The target is a carrier domain-containing protein from Streptomyces.

Target sequence: MDVFAQLAETIVEKAPKVDSQKITREATLGALGVDSLAEVEIAQALERRLGFPVDDSHFVSRNTLGEIEGYLRRQEAAHLPKQGH

Starting minibinder sequence: SAFEQLIKAVRKAAKNPNRGEELARAVLNFFRRLPPEVRKKITKETAKNLLRFLVKNEPEISDLTEDEIDEIASTTIEHWRRMQ

Predicted structure:
């Protein structure tokens, strides 16, 4: 599953004013202009898209999309035990 | 528990200069953790009643007015509807 693509698509859906060309792993939610309540909407939408719990605590202005991607990958691994490597 | 996480978020929100927005965020996350059959019954009055309860039981926000409660509840429900 392309976790970053799902994150980017969800940001576009829930925060349509965000410039999609600025959606990079290095960008923070704050630099993209995503407000505190939109962050919760994004976390909820990702939970539905990805099928595992997504805690809003990682969706804060100072976090980069790369850091959020890392969190989502750890959540995916925790939800699907015995993953092959 | 969901309620314990709500109380922690409320106490954190109370210290934020933009506490209204952060209280709305705290309530949204509490609603997310409720069973589906409860979540579909949530209305603006649900949010107002929860905030009134928190005002009575949390000293750090005991100074919220009814007008502030109404505004926070309205904001919360606007976003809650988008999440359904």
């Amino acid at each position: 599953m392309d976790v970053f693509a799902q994150l980017a698509e969800t940001i576009v859906e829930k925060a349509p004013k965000v410039d999609s060309q600025k959606i990079t792993r290095e960008a923070t939610l704050g630099a993209l202009g995503v407000d505190s309540l939109a962050e919760v909407e994004i976390a909820q939408a990702l939970e539905r898209r990805l099928g595992f719990p997504v805690d809003d605590s990682h969706f804060v202005s100072r976090n980069t999309l790369g850091e959020i991607e890392g969190y989502l990958r750890r959540q995916e691994a925790a939800h699907l035990p015995k993953q092959g490597h | 528990s969901a309620f314990e996480q709500l109380i922690k978020a409320v106490r954190k929100a109370a210290k934020n200069p933009n506490r209204g927005e952060e209280l709305a965020r705290a309530v949204l996350n509490f609603f997310r953790r409720l069973p589906p059959e409860v979540r579909k019954k949530i209305t603006k009055e649900t949010a107002k009643n929860l905030l009134r309860f928190l005002v009575k039981n949390e000293p750090e926000i005991s100074d919220l007015t009814e007008d502030e409660i109404d505004e926070i509840a309205s904001t919360t429900i606007e976003h809650w509807r988008r999440m359904q």

All structures and binding effects described here are computed, not measured.

The first variant is M83Y. Binder M83, in helix 5, rests against target V40, E41 and Q44, and its backbone hydrogen-bonds to target R48. As a result of M83Y, predicted affinity falls sharply. No reliable complex emerges, perhaps because a rigid ring cannot follow the surface as flexible methionine does. The starting design remains the current lead.

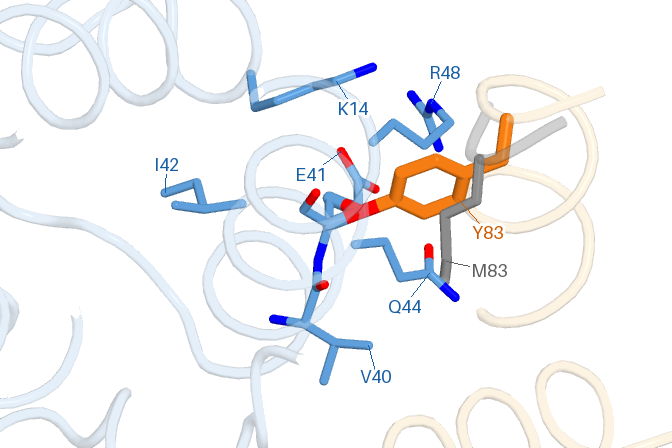
M83Y near target V40, E41, Q44 and R48, with the old side chain gray, the new one orange and target residues blue. Dashes in these pictures mark polar contacts in a single prediction; the discussion ignores those that don't recur across predictions.

In A24P+R82Y, binder A24 of helix 2 starts out touching target L37, while R82 of helix 5 pairs with target E41 and makes a backbone hydrogen bond to target K14. The modeled replacements appear to impair binding severely, leaving the placement uncertain. Proline may distort the helix and tyrosine cannot keep the salt bridge, so either could be responsible.

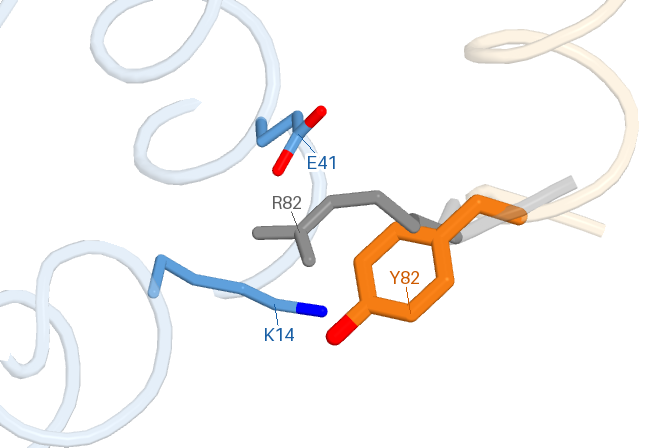
R82Y beside target K14 and E41.

R25Q+N29K alters helix 2. Binder R25 hydrogen-bonds to the target backbone at S36, D56 and F59, forms salt bridges with target E39 and D56, and lies against target V40. Binder N29 touches V40 and hydrogen-bonds to D56. In this variant, predicted recognition is far poorer than in the current lead, with no dependable docking. Glutamine probably cannot sustain arginine's network, although lysine may also contribute.

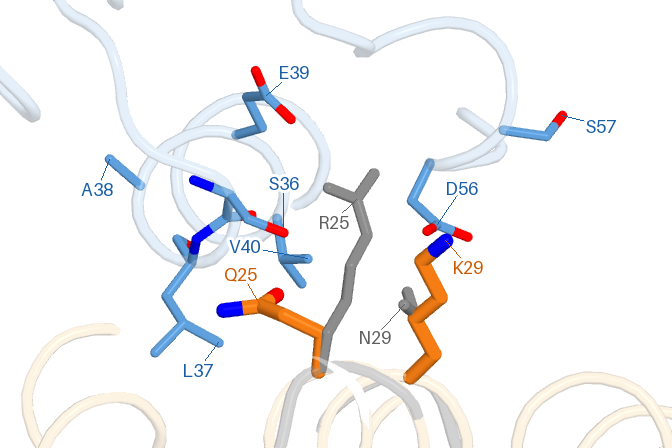
R25Q+N29K laid onto the earlier design's pose, near target S36, E39, V40 and D56.

E22M+L28Y also falls in helix 2, where binder E22 hydrogen-bonds to target S36 and binder L28 only grazes target L37 and V40. Relative to the current lead, the pair greatly weakens the computed association. The binding mode is unresolved, and both a lost polar contact and crowding by tyrosine are plausible causes.

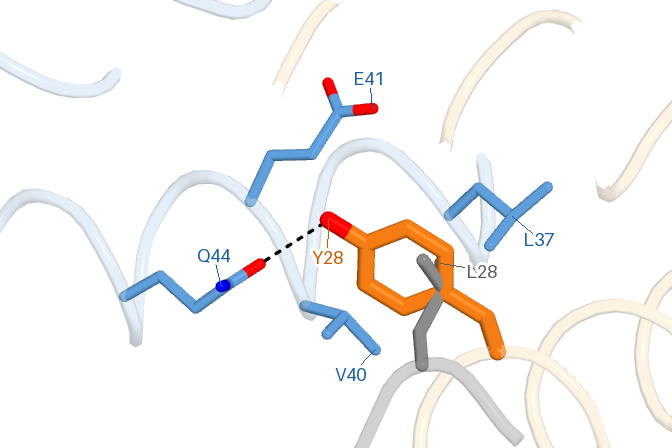
L28Y near target L37, V40, E41 and Q44.

A24Y+R25N changes the alanine beside target L37 and the arginine reaching target E39 and D56. The prediction is a large loss of binding, without a trustworthy arrangement of the chains. Asparagine is short and neutral, and tyrosine may not fit in alanine's space. Their effects cannot be separated.

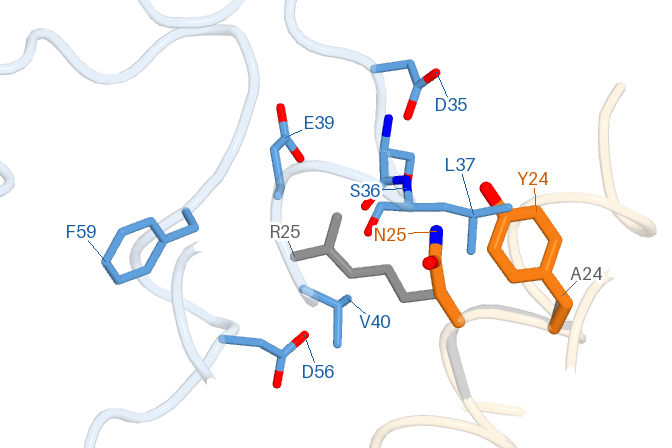
A24Y+R25N laid onto the earlier design's pose, near target L37, E39 and D56.

R33M replaces a helix 2 arginine that forms a salt bridge with target D56. Carrying R33M, the binder is predicted to bind less well than the current lead. M33 finds no lasting contact, although binder E21 gains a hydrogen bond to the backbone of target S36. Positive charge probably helps beside this acidic target loop.

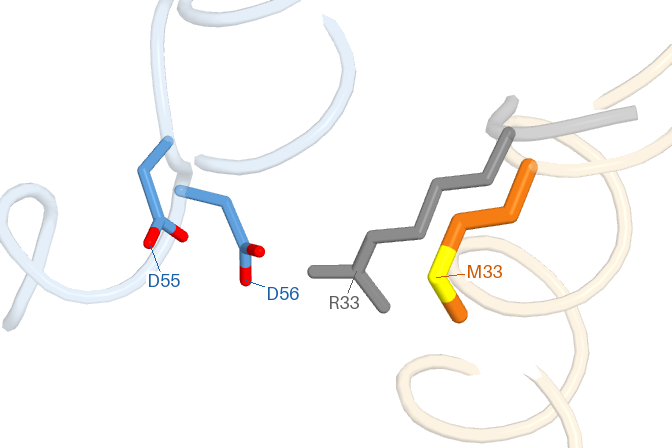
R33M beside target D55 and D56.

E21Y+R25T combines another replacement of binder R25 with one at binder E21, which lies against target S36 and L37, close to the like charge of target D35. As a result of the pair, predicted affinity drops steeply and the complex is poorly defined. Any benefit of neutralizing position 21 may be hidden by tyrosine's bulk or by threonine's inability to reach the arginine's partners.

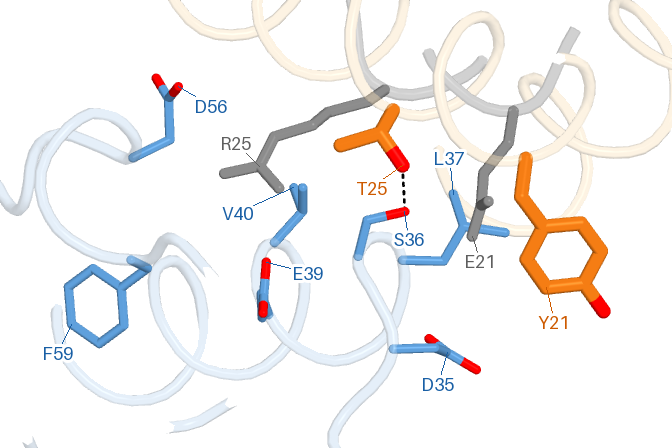
E21Y+R25T near target D35, S36, L37, E39 and D56.

K48L lies in binder helix 4, at a lysine with no persistent target contact. This replacement appears to enhance modeled binding, and the variant becomes the current lead. Leucine makes no lasting contact either, so the interface does not explain the gain. An effect on the binder's own fold is possible.

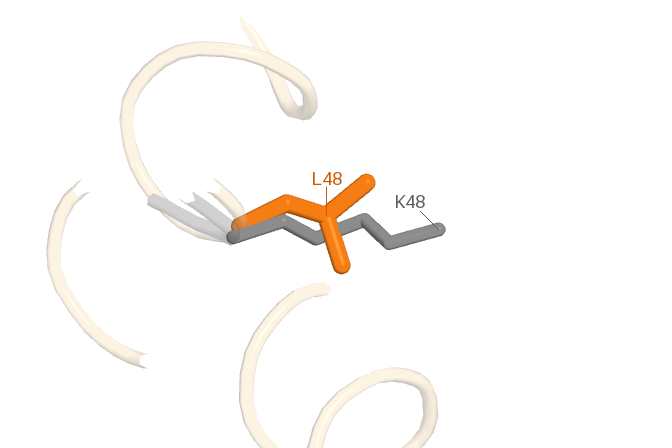
K48L, with no target residue close enough to be drawn.

N29Y, made on the K48L background, replaces the asparagine that touches target V40 and hydrogen-bonds to target D56. In this variant, predicted recognition is much poorer than in the current lead. Y29 lies against D56 but hydrogen-bonds to target D55 instead, and leaves V40. Binder E21 gains a bond to the target S36 backbone, while binder R82 loses its backbone bond to target K14. The large ring may shift the binder's seating.

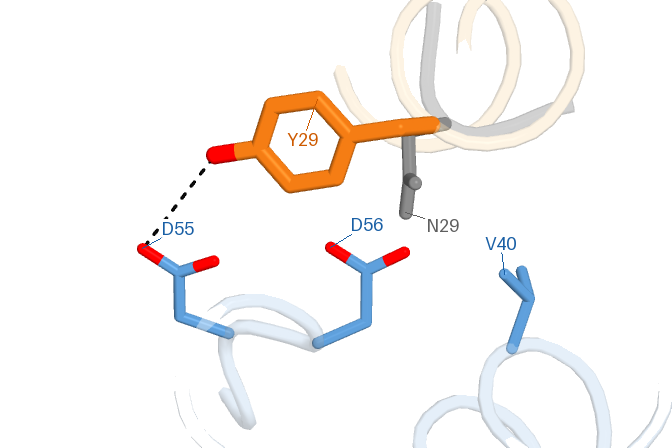
N29Y near target V40, D55 and D56.

H79R+R82Y alters helix 5. Binder H79 rests on target L37 and E41 and hydrogen-bonds to the latter, while binder R82 engages target E41 and K14. Relative to the current lead, the pair markedly weakens the predicted association, and no convincing complex forms. A new arginine nearby apparently cannot stand in for the original histidine and arginine.

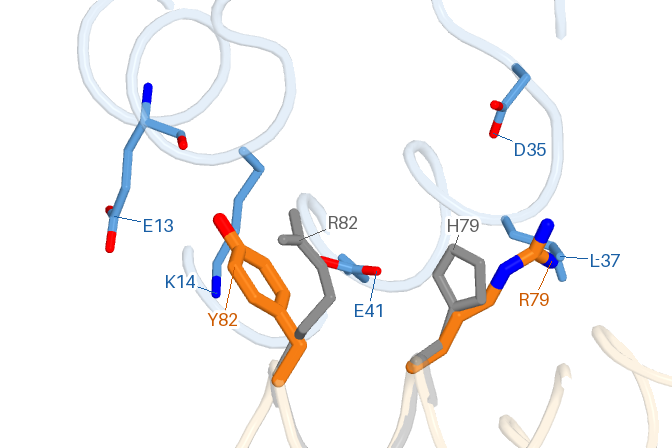
H79R+R82Y laid onto the earlier design's pose, near target K14, L37 and E41.

R33E reverses the charge of the binder arginine paired with target D56. The computed outcome is a large loss of binding. E33 has no stable partner, and binder N29 no longer packs against target V40 and D56. Together with R33M, this suggests that removing the positive charge is costly here and that introducing repulsion costs more.

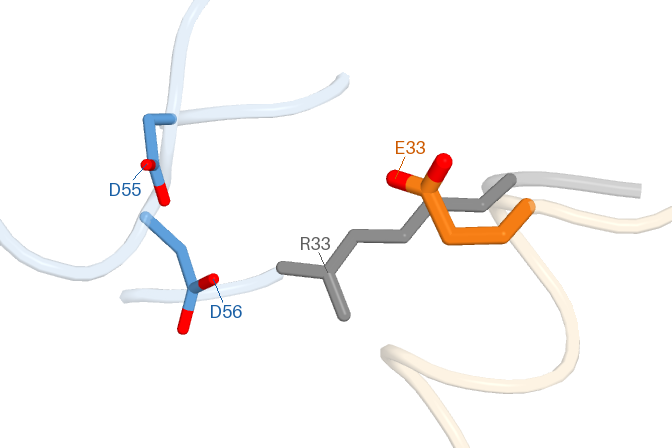
R33E beside target D55 and D56.

L28F+M83Y places rings at binder L28, at the fringe of target L37 and V40, and binder M83, now against target E41 and Q44. Carrying both, the binder is predicted to be greatly impaired, and its position is uncertain. M83Y alone did comparable harm to the starting design, so little can be concluded about phenylalanine.

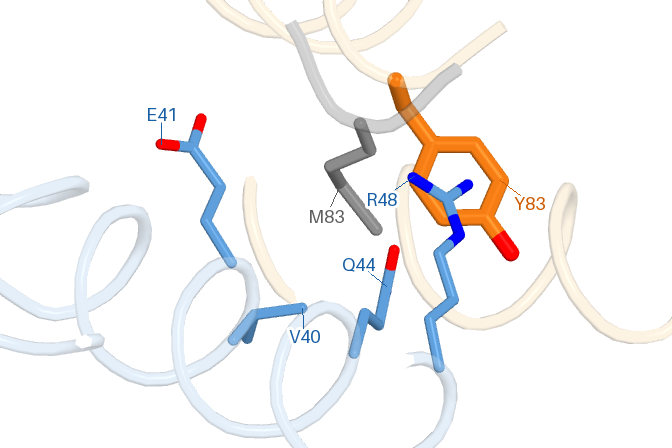
M83Y near target V40, E41, Q44 and R48.

H79R+R82K returns to the binder residues that share target E41. As a result of these replacements, predicted affinity decreases greatly, with no settled binding mode. Both new side chains are positive, which suggests that this site needs a particular shape and hydrogen-bond geometry as well as charge. H79R is common to both variants of this pair but is never tested alone.

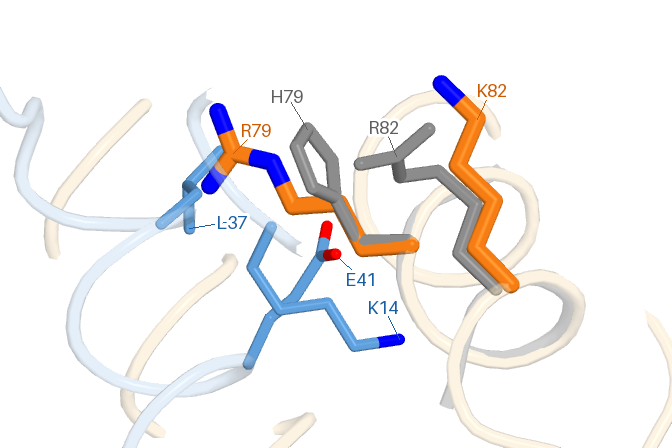
H79R+R82K laid onto the earlier design's pose, near target K14, L37 and E41.

E22Q turns the binder glutamate that hydrogen-bonds to target S36 into an amide. The modeled replacement appears to impair binding strongly. Q22 keeps the hydrogen bond, so the contacts do not account for the loss. The charge may strengthen that bond or help position neighboring binder side chains.

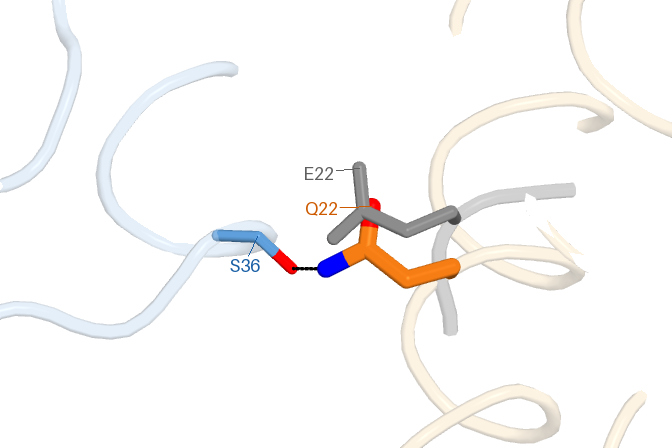
E22Q beside target S36.

E21Q+N29S changes the binder glutamate near target D35 and the asparagine against target V40 and D56. In this variant, predicted recognition is far better than in the current lead, which it replaces. Q21 still rests on target S36 and L37, without the like-charge encounter, and S29 keeps the hydrogen bond to D56 while giving up the packing.

The surrounding contacts also shift. Binder R32, already paired with target E47, gains a salt bridge to target D56 and a hydrogen bond to target Q44. Binder R25 and R33 lose their bridges to D56, R25 settles against target S36, and binder A24 leaves target L37. Relieved repulsion and extra room around D56 may both help, but neither replacement is tested alone.

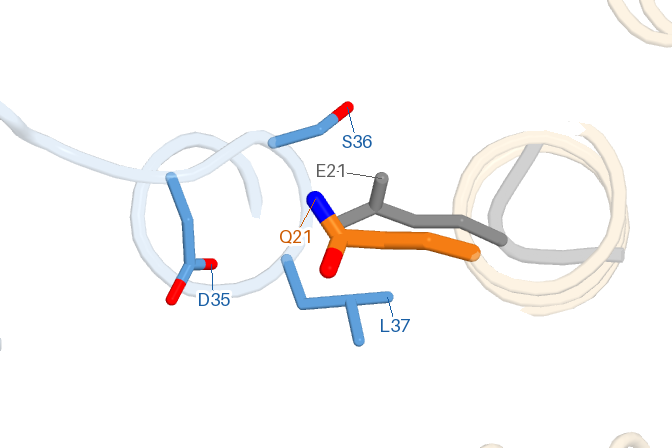
E21Q near target D35, S36 and L37.

E22M+L28M, made on this new lead, replaces the glutamate bonded to target S36 and the leucine skimming target L37 and V40. Relative to the current lead, it weakens the computed association considerably and gives no reliable complex. Loss of the glutamate is a plausible cause, given E22Q, though L28M may share the blame.

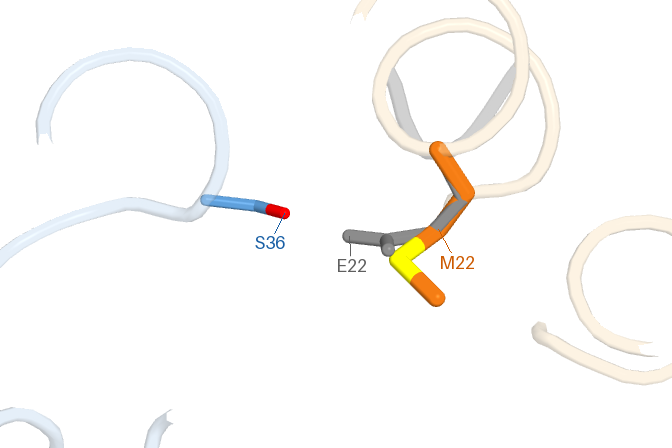
E22M laid onto the earlier design's pose, beside target S36.

The best design overall carries E21Q+N29S+K48L. It has a confidently modeled interface and is predicted to bind far better than the starting design.

Final sequence: SAFEQLIKAVRKAAKNPNRGQELARAVLSFFRRLPPEVRKKITKETALNLLRFLVKNEPEISDLTEDEIDEIASTTIEHWRRMQ

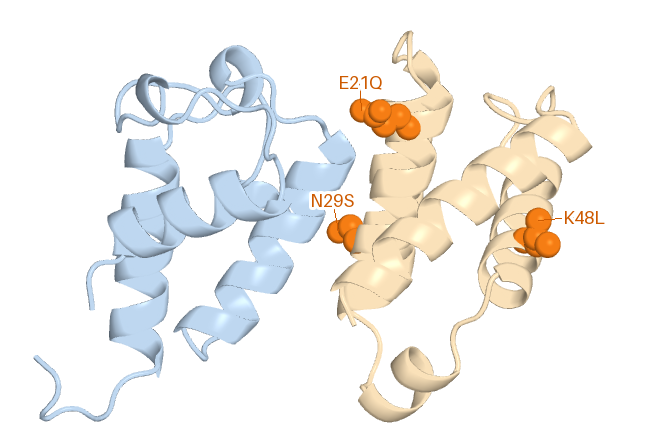
The final complex, with the target pale blue, the binder pale orange and the side chains that differ from the start as orange spheres.

The predictions favor a binder whose helices 2 and 5 meet the target helix running from S36 to R48, with helix 2 also reaching the loop around target D56. Arginines supply much of the polar recognition. Binder R25 pairs with target E39 and bonds to the backbone of S36, D56 and F59, while binder R32, never varied, engages target Q44, E47, V54 and D56. Glutamate is favored at binder position 22, facing target S36. Neutral glutamine at 21 and small, polar serine at 29 are favored as a combination, and leucine at 48 helps for reasons the contacts leave open.

On helix 5, the predictions favor keeping H79 and R82 around target E41, and flexible M83 across target V40, E41 and Q44. They argue against tyrosine at binder positions 29 and 83, an acid at 33, and neutralizing 22. Every variant that replaces R25, H79 or R82 also fares poorly in the predictions, although each carries a second replacement that could share responsibility.